# Substitutions in an antibody Fv against an archaeal DUF1858 protein

The target is a DUF1858 domain-containing protein from Archaea: MAKKAAKLITKDMLIGDIVVKYPHAVQVLIENGFHCIGCSISPYETLEQGSAMHGWDEKQFEEIIEAMNKIAEAEVKAQKAMEKKRKI

The starting Fv, numbered sequentially along each chain (H: marks heavy-chain residues, L: light-chain residues, and no prefix the target's): VH: EVQLVESGGGLVQPDGSLRLSCAVSGYSDDDFSFDNWIRQTPGKGLEWVASVTSDNLKFYNPSVKGRITISRDGSKNTFYLQMNSLRAEDTAVYYCAKLELDDDEPPTGVWGQGTLVTVSS VL: DIQLTQSPSSLSASVGDRVTITCRASKSIRASSINYLNWYQQKPGRAPKLLIYAADLLESGVPSRFSGSGSGTHFTLTISSLQPEDFATYYCQQSLMLPPTFGQGTKVEIK

Folding the sequences together gives this model.
């Protein structure tokens, strides 16, 4: 049985840390996660805490994390390509 | 090699609807990409309108949310901008643009030639 | 939203001149050691063309007389020796946060 590769973004990560590491992935939360009036996303919450506070169901939360990880993976690829060009 | 061609622009009455299309050629389906609509007016300059990812995640400028929908066809060779409840301020040249991400090359972006949308007052 | 303000709004210069255009962001657009700032050239009746990405990386096929510099909130585009074909409007654009935003443009006119 092959080990599953670690996800870049997990439910126990602070949103603030995600913003620093994967700045575009947090936009998924903003665009798809606002269901309550007056709610804002705190950088001092974990993703799991934010899900609970904003009333996302389990399926919605998992879909959001999956979408965030796809954007984060693409972002890391882009960052690596830019860093490679700079070192040349 | 990637080329984008907009179509569907034209004259439309206020409160009307219009669907813009962006035809993409030379694109590899294996790359993650962002498909974008950007519009330009002499008075307001360049303004991002909407984006859709290759995984069908959609993002909208708050100024157009609720009136405008971005979408992609199943073949990923065409993406669309559905514009409803059009207003005079929506008069602009609309460009489509694609950003491809690749681990072997720096990120690149390609723009179409633009299509004019005129909302008559 | 992150506002980008360009200076000057327009300029006139002679062929051979060194031209510098500035772009100031209302918030830092640097993250993960990358400055998310692009420069575009637009000639009348044409789509914008990417010149510089990540503040200082030259897009393929762009003449080496174009260069970018800066970090955080202050960025510059430099044309080391202005050519007649450089008559255009230049835009900066940030790609860090939604909505991605553009500067108001700088029109470069050749004397």
């Amino acid at each position: 049985m092959a080990k599953k590769a670690a996800k870049l973004i997990t439910k126990d990560m602070l949103i603030g840390d995600i913003v620093v590491k994967y700045p575009h992935a947090v936009q998924v939360l903003i665009e798809n996660g606002f269901h309550c009036i007056g709610c804002s996303i705190s950088p001092y919450e974990t993703l799991e805490q934010g899900s609970a506070m904003h009333g996302w169901d389990e399926k919605q939360f998992e879909e959001i994390i999956e979408a965030m990880n796809k954007i984060a993976e693409a972002e890391v690829k882009a960052q690596k390509a830019m860093e490679k060009k700079r070192k040349i | 090699e990637v080329q984008l061609v907009e179509s569907g622009g034209g004259l439309v009455q206020p409160d009307g609807s219009l669907r813009l299309s962006c035809a993409v050629s030379g694109y590899s389906d294996d790359d993650f990409s962002f498909d974008n609509w950007i519009r330009q007016t002499p008075g307001k300059g360049l303004e991002w309108v909407a984006s859709v990812t290759s995984d069908n995640l959609k993002f909208y400028n708050p100024s157009v949310k609720g009136r405008i929908t971005i979408s992609r066809d199943g073949s990923k060779n065409t993406f669309y901008l559905q514009m409803n409840s059009l207003r005079a301020e929506d008069t602009a040249v609309y460009y489509c643009a694609k950003l491809e991400l690749d681990d072997d090359e720096p990120p690149t972006g390609v723009w179409g030639q633009g299509t004019l949308v005129t909302v008559s007052s | 939203d992150i506002q980008l303000t360009q200076s000057p709004s327009s300029l006139s210069a002679s062929v051979g001149d060194r031209v510098t255009i500035t772009c100031r962001a209302s918030k830092s657009i640097r993250a993960s050691s990358i400055n998310y700032l692009n420069w575009y050239q637009q000639k009348p009746g044409r789509a914008p063309k990417l010149l510089i990405y990540a503040a200082d990386l030259l897009e393929s096929g762009v003449p080496s007389r174009f260069s970018g510099s800066g970090s955080g909130t202050h960025f510059t585009l430099t044309i080391s020796s202005l050519q007649p074909e450089d008559f255009a409007t230049y835009y900066c654009q940030q790609s860090l946060m939604l909505p991605p935003t553009f500067g108001q443009g700088t029109k470069v006119e050749i004397k």

All structures and effects on binding described here are computer predictions, not measurements.

## Design 1: H:E105G and L:Y36G

H:E105, in CDR-H3, only grazes A81. L:Y36, in CDR-L1, rests against H24 and hydrogen-bonds to Q79. What happens when both become glycine?

Prediction: Binding is much weaker, and the model finds no reliable pose. Losing the tyrosine's ring and hydroxyl is the likelier cause, though either glycine could also loosen its loop.

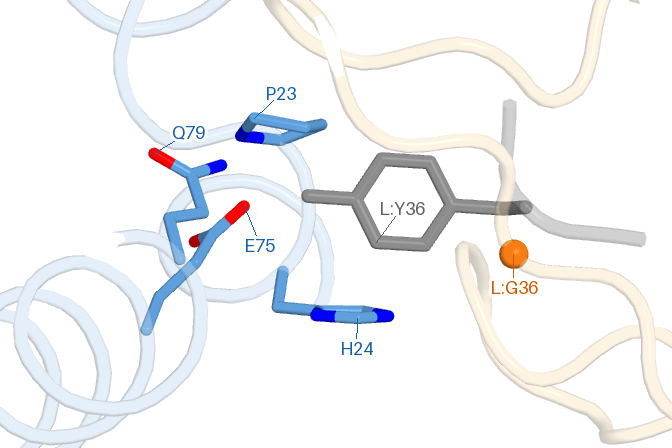
L:Y36G near P23, H24, E75 and Q79, with the old side chain in gray, the new in orange and target residues in blue. Dashes in these pictures mark polar contacts in a single prediction; the text follows the consensus of the predictions, so the two can differ.

## Design 2: H:P106M and L:L57I

H:P106 lies against K85, while L:L57, in CDR-L2, contacts M82 and R86. How does the complex respond to two different nonpolar side chains?

Prediction: Binding is about the same, so the starting design stays. H:M106 has no consistent partner, and L:I57 just brushes M82, K85 and R86. Close packing at these two positions appears dispensable.

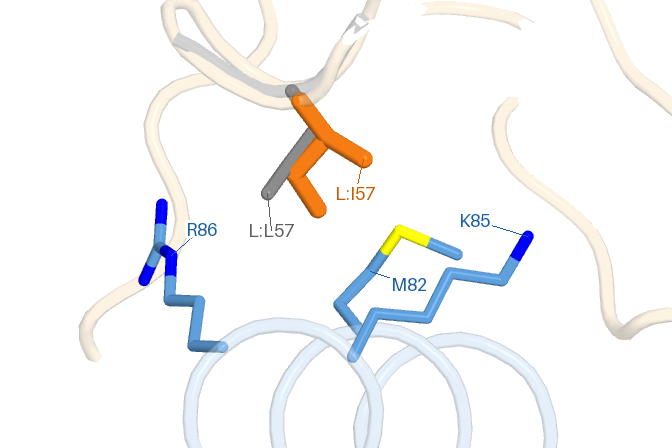
L:L57I beside M82, K85 and R86.

## Design 3: L:L58G and L:L96N

L:L58 hydrogen-bonds to K85 through its backbone. L:L96, in CDR-L3, does the same to H24 and also leans on P23. Can glycine and asparagine stand in for these leucines?

Prediction: The pair greatly destabilizes the complex, leaving its arrangement uncertain. Backbone bonds depend on loop shape, which glycine may disturb, and polar asparagine may be a poor partner for the ring of P23.

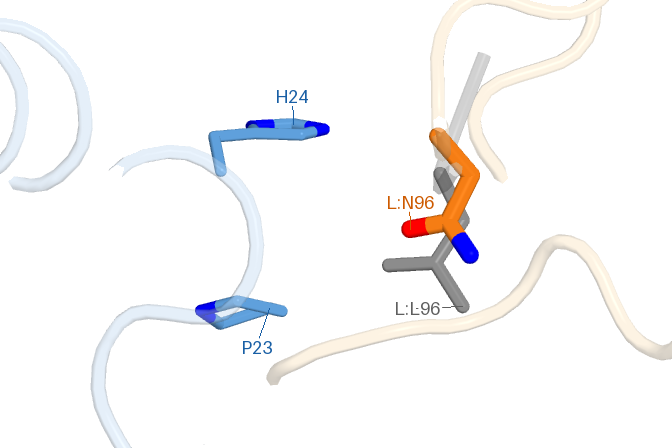
L:L96N next to P23 and H24.

## Design 4: H:F32V and H:K58N

H:F32, in CDR-H1, sits against A74, and H:K58, in CDR-H2, has only a glancing contact with E31. What do shorter side chains do here?

Prediction: Binding is weaker, with no dependable placement of the Fv. Valine may cover less of the target helix than the ring does, but removing a positive charge near E31 could also contribute.

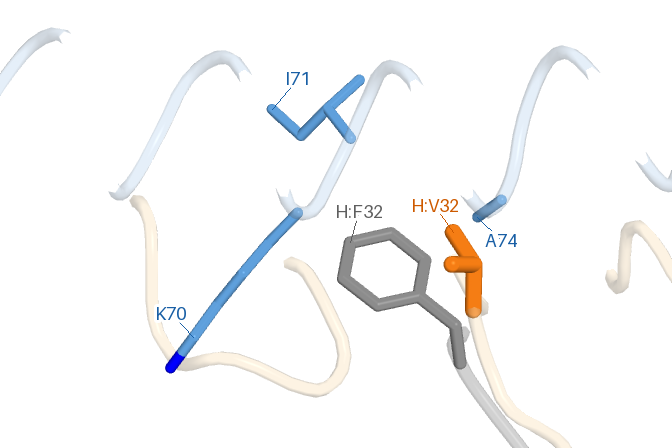
H:F32V with K70, I71 and A74.

## Design 5: L:D56Q and L:L96T

L:D56, in CDR-L2, forms a salt bridge with R86. L:L96 contacts P23 and bonds to H24 through its backbone. Do neutral polar residues suit these positions?

Prediction: This design binds far more weakly, and its docking is unresolved. Both designs that make L:L96 polar fare badly, suggesting a need for nonpolar bulk beside P23, although the lost charge complicates that reading.

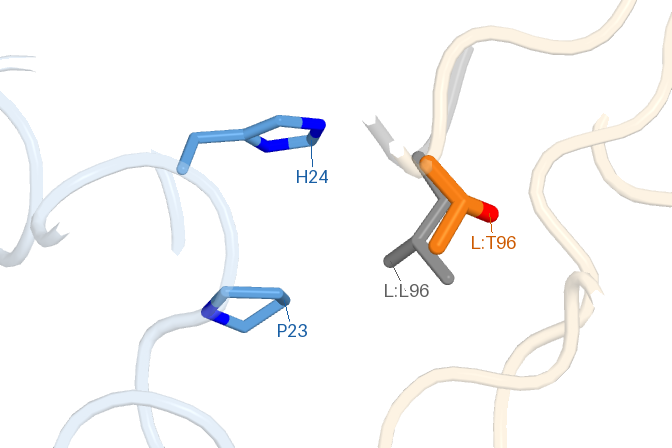
L:L96T near P23 and H24, with the variant laid onto the earlier design's pose.

## Design 6: L:I34V and L:L58I

L:I34, in CDR-L1, touches Q79 and M82, and L:L58 makes its backbone bond to K85. What follows from two conservative substitutions?

Prediction: Binding is essentially unchanged, and neither substitution is kept. L:V34 retains M82 but loses Q79, L:I58 preserves the backbone bond, and H:D104 gains a salt bridge with K84. The small gain and loss may cancel.

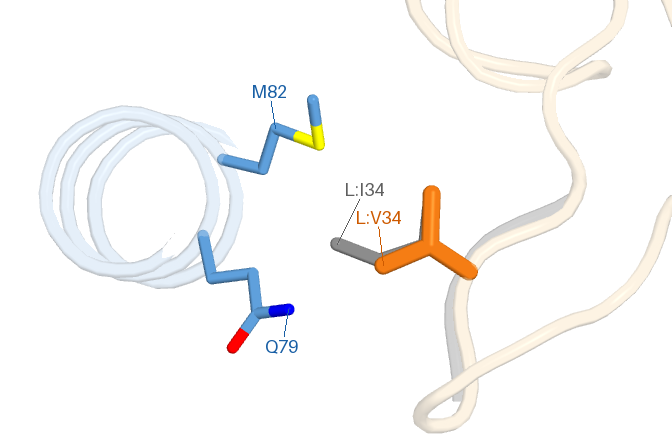
L:I34V alongside Q79 and M82.

## Design 7: L:Y36G and L:D56E

L:Y36 engages H24 and Q79, while L:D56 pairs with R86. What if the tyrosine's side chain is removed and the acid is lengthened?

Prediction: The complex is strongly destabilized, and no clear binding mode emerges. Glutamate keeps the negative charge, so suspicion falls mainly on L:Y36G, which design 1 shares.

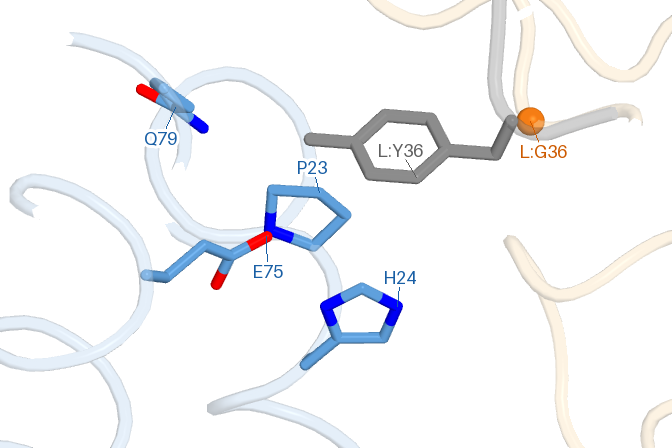
L:Y36G among P23, H24, E75 and Q79, with the variant laid onto the earlier design's pose.

## Design 8: L:D56I and L:L98F

L:D56 supplies the salt bridge to R86, and L:L98, in CDR-L3, lies against Q27. How does a more hydrophobic pair fare?

Prediction: Binding drops sharply, and the model cannot settle on a pose. Isoleucine cannot pair with arginine, and phenylalanine may crowd Q27, but the two effects cannot be separated.

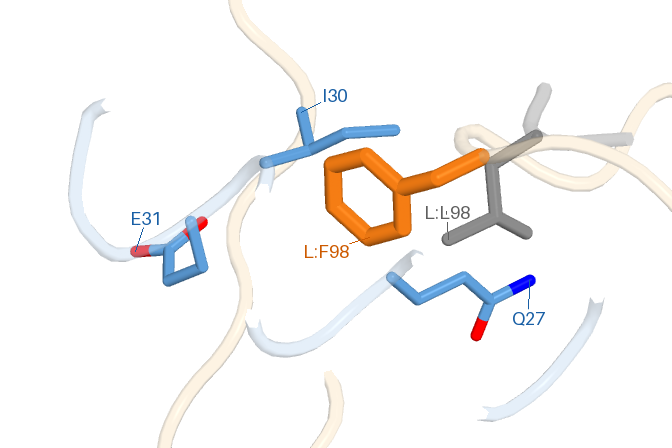
L:L98F facing Q27, I30 and E31.

## Design 9: L:Y36K and L:L57V

L:Y36 spans H24 and Q79, and L:L57 meets M82 and R86. Can lysine and valine take over these roles?

Prediction: Much weaker binding results, without a trustworthy structure. Design 2 tolerates a branched residue at L:57, so lysine is the stronger suspect. It can donate hydrogen bonds but offers H24 no flat ring.

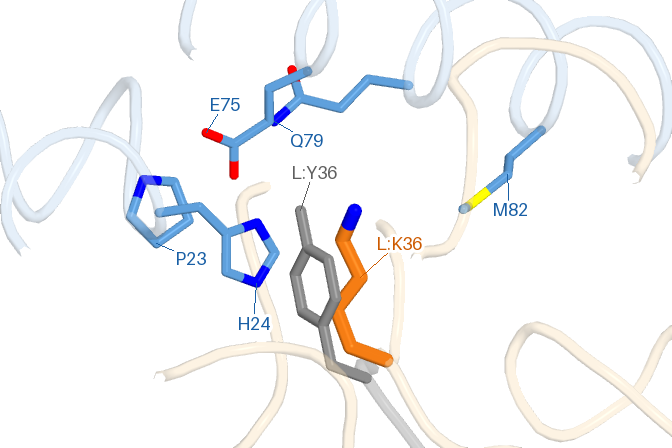
L:Y36K near P23, H24, E75, Q79 and M82, with the variant laid onto the earlier design's pose.

## Design 10: H:F34Y and L:I34F

H:F34, in CDR-H1, has no lasting contact with the target, whereas L:I34 touches Q79 and M82. What comes of adding a hydroxyl to one and putting an aromatic ring at the other?

Prediction: Binding is much stronger, and this becomes the best design so far, with both substitutions carried forward. L:F34 contacts Q79, M82, E83 and R86, while H:Y34 lightly meets H24 and I71. Elsewhere, H:F32 reaches K70, H:F59 reaches I71, and H:D103 gains a backbone hydrogen bond to K84.

The broad ring at L:34 plausibly helps by covering successive helical turns, though the tyrosine may share the credit. The salt bridge from L:D56 to R86 disappears, so this design evidently does not need it.

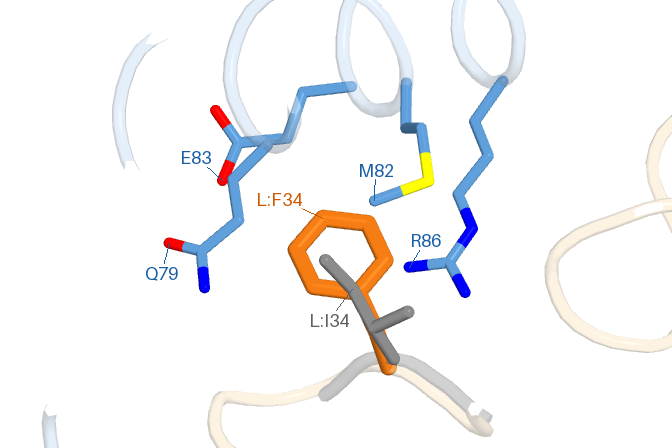
L:I34F with Q79, M82, E83 and R86.

## Design 11: H:L57N and L:Y36Q

In the best design so far, H:L57, in CDR-H2, rests on A67 and I71. L:Y36 contacts H24 and now hydrogen-bonds to both E75 and Q79. Will amide side chains serve here?

Prediction: They destabilize the complex severely, and the Fv's position becomes uncertain. Asparagine is probably a poor match for nonpolar A67 and I71, while glutamine can hydrogen-bond but lacks tyrosine's ring and reach.

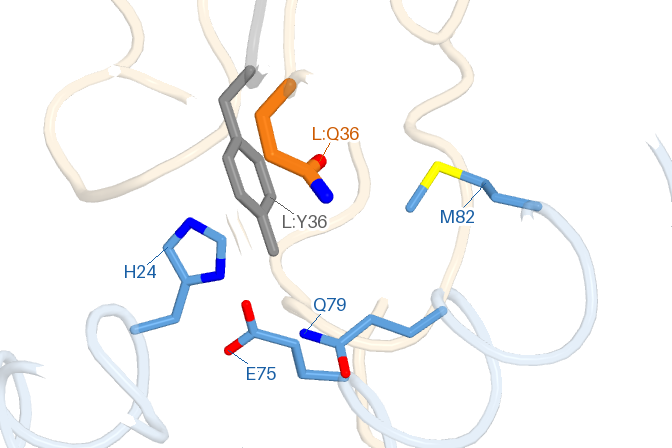
L:Y36Q near H24, E75, Q79 and M82, with the variant laid onto the earlier design's pose.

## Design 12: H:D103L and L:Y53R

H:D103, in CDR-H3, lies against K77 and bonds to K84 through its backbone. The framework residue L:Y53 contacts M82. What is the effect of removing an acid and adding a base?

Prediction: Binding is far weaker. The new residues still touch K77 and M82, but the backbone bond to K84 is gone and L:R53 sits close to the like-charged K85. H:D104 loses its salt bridge with K84, H:F59 leaves V28, and H:L101 leaves A74, although H:D55 gains a salt bridge with K70. Both substitutions make the Fv more positive, which likely suits this lysine-rich helix poorly.

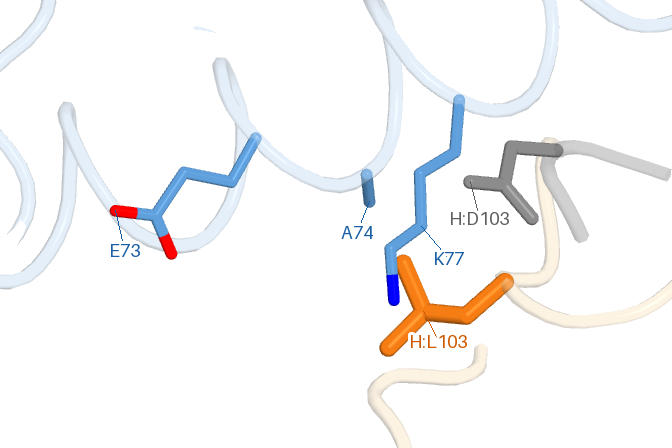
H:D103L near E73, A74 and K77, with the old binder laid onto the new pose.

## Design 13: L:A31S and L:Y36K

L:A31, in CDR-L1, skims P23, while L:Y36 engages H24, E75 and Q79. With E75 nearby, how does lysine do when paired with a serine?

Prediction: The complex is much less stable, and no convincing pose is found. Serine is a small change at a marginal contact, so the missing tyrosine again seems the likelier explanation.

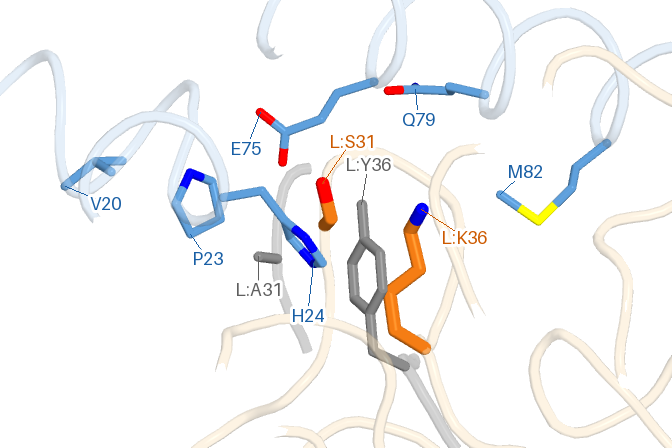
L:Y36K and L:A31S with V20, P23, H24, E75, Q79 and M82.

## Design 14: H:F32P and L:L58V

H:F32 now covers K70, I71 and A74, and L:L58 still bonds to K85 through its backbone. Do proline and valine fit?

Prediction: Binding weakens greatly. L:V58 keeps the bond, but H:P32 touches A74 and K77, giving up K70 and I71. Also lost are H:F59's contact with V28, L:Y36's hydrogen bond to E75 and L:L96's backbone bond to H24. Together with design 4, this suggests that the ring at H:32 helps seat the Fv.

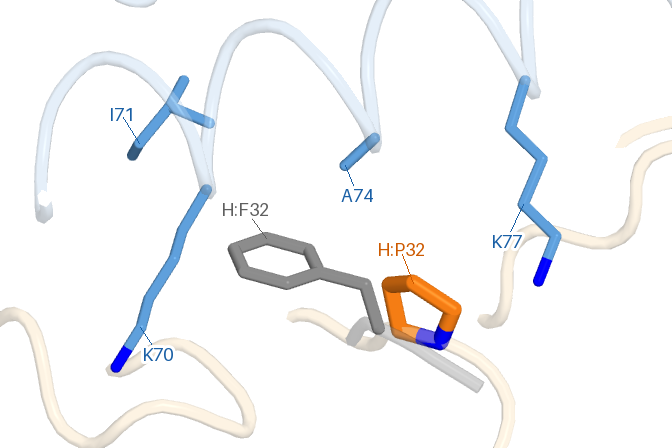
H:F32P beside K70, I71, A74 and K77.

## Design 15: H:L101I and L:P100Q

H:L101, in CDR-H3, lies against A74 and A78, while L:P100 makes no steady contact with the target. What do a leucine isomer and a glutamine bring?

Prediction: The pair stabilizes the complex, and both substitutions are kept. H:I101 holds A74 and A78 and adds K77, perhaps because its branching fits the helix better. L:Q100 also has no regular target partner, so any contribution from it is probably indirect.

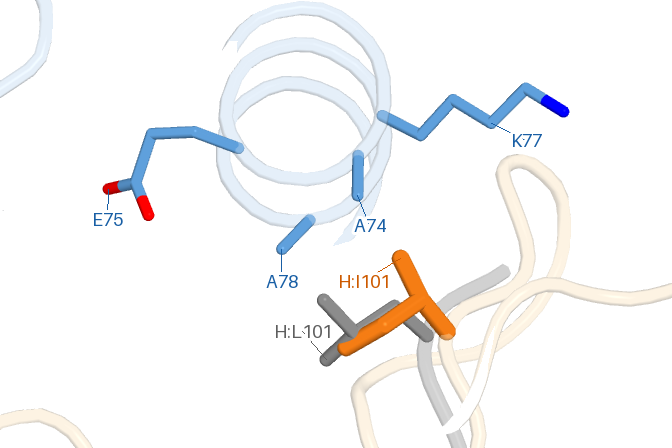
H:L101I with A74, E75, K77 and A78.

## The final design

Design 15 is the best overall, carrying H:F34Y, H:L101I, L:I34F and L:P100Q. Its predicted binding is much stronger than the starting design's, though confidence in the modelled interface is only moderate.

Final sequence: VH: EVQLVESGGGLVQPDGSLRLSCAVSGYSDDDFSYDNWIRQTPGKGLEWVASVTSDNLKFYNPSVKGRITISRDGSKNTFYLQMNSLRAEDTAVYYCAKLEIDDDEPPTGVWGQGTLVTVSS VL: DIQLTQSPSSLSASVGDRVTITCRASKSIRASSFNYLNWYQQKPGRAPKLLIYAADLLESGVPSRFSGSGSGTHFTLTISSLQPEDFATYYCQQSLMLPQTFGQGTKVEIK

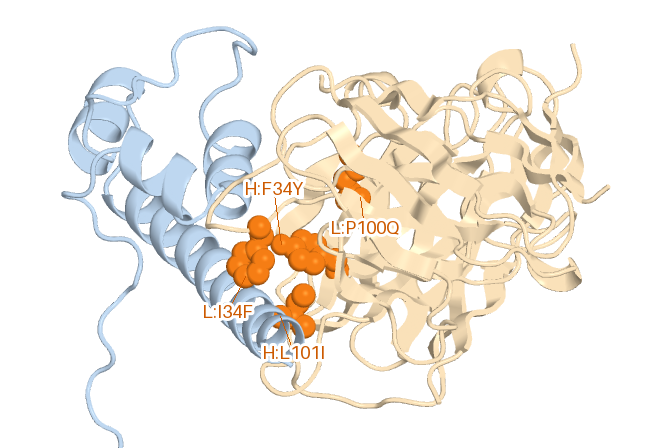
The whole final complex, with the target in pale blue, the binder in pale orange and side chains that differ from the start as orange spheres.

## What this target wants from a binder

Every design changes two residues, so preferences at single positions remain inferences. The predictions favor aromatic rings against the target's helices: phenylalanine at L:34 across Q79, M82, E83 and R86, phenylalanine at H:32 over K70, I71 and A74, and tyrosine at L:36 between H24, E75 and Q79. Tyrosine at H:34 and glutamine at L:100 accompany the predicted gains with little or no direct contact.

They also favor nonpolar side chains at H:101 against A74, K77 and A78, at H:57 against A67 and I71, and at L:96 against P23. Acids at H:103 and H:104 appear to suit K77 and K84. Aspartate at L:56 is the safer choice, although the final design lacks its salt bridge.

The predictions argue against replacing L:Y36, shrinking H:F32, making those nonpolar contacts polar, or placing positive charge near K85.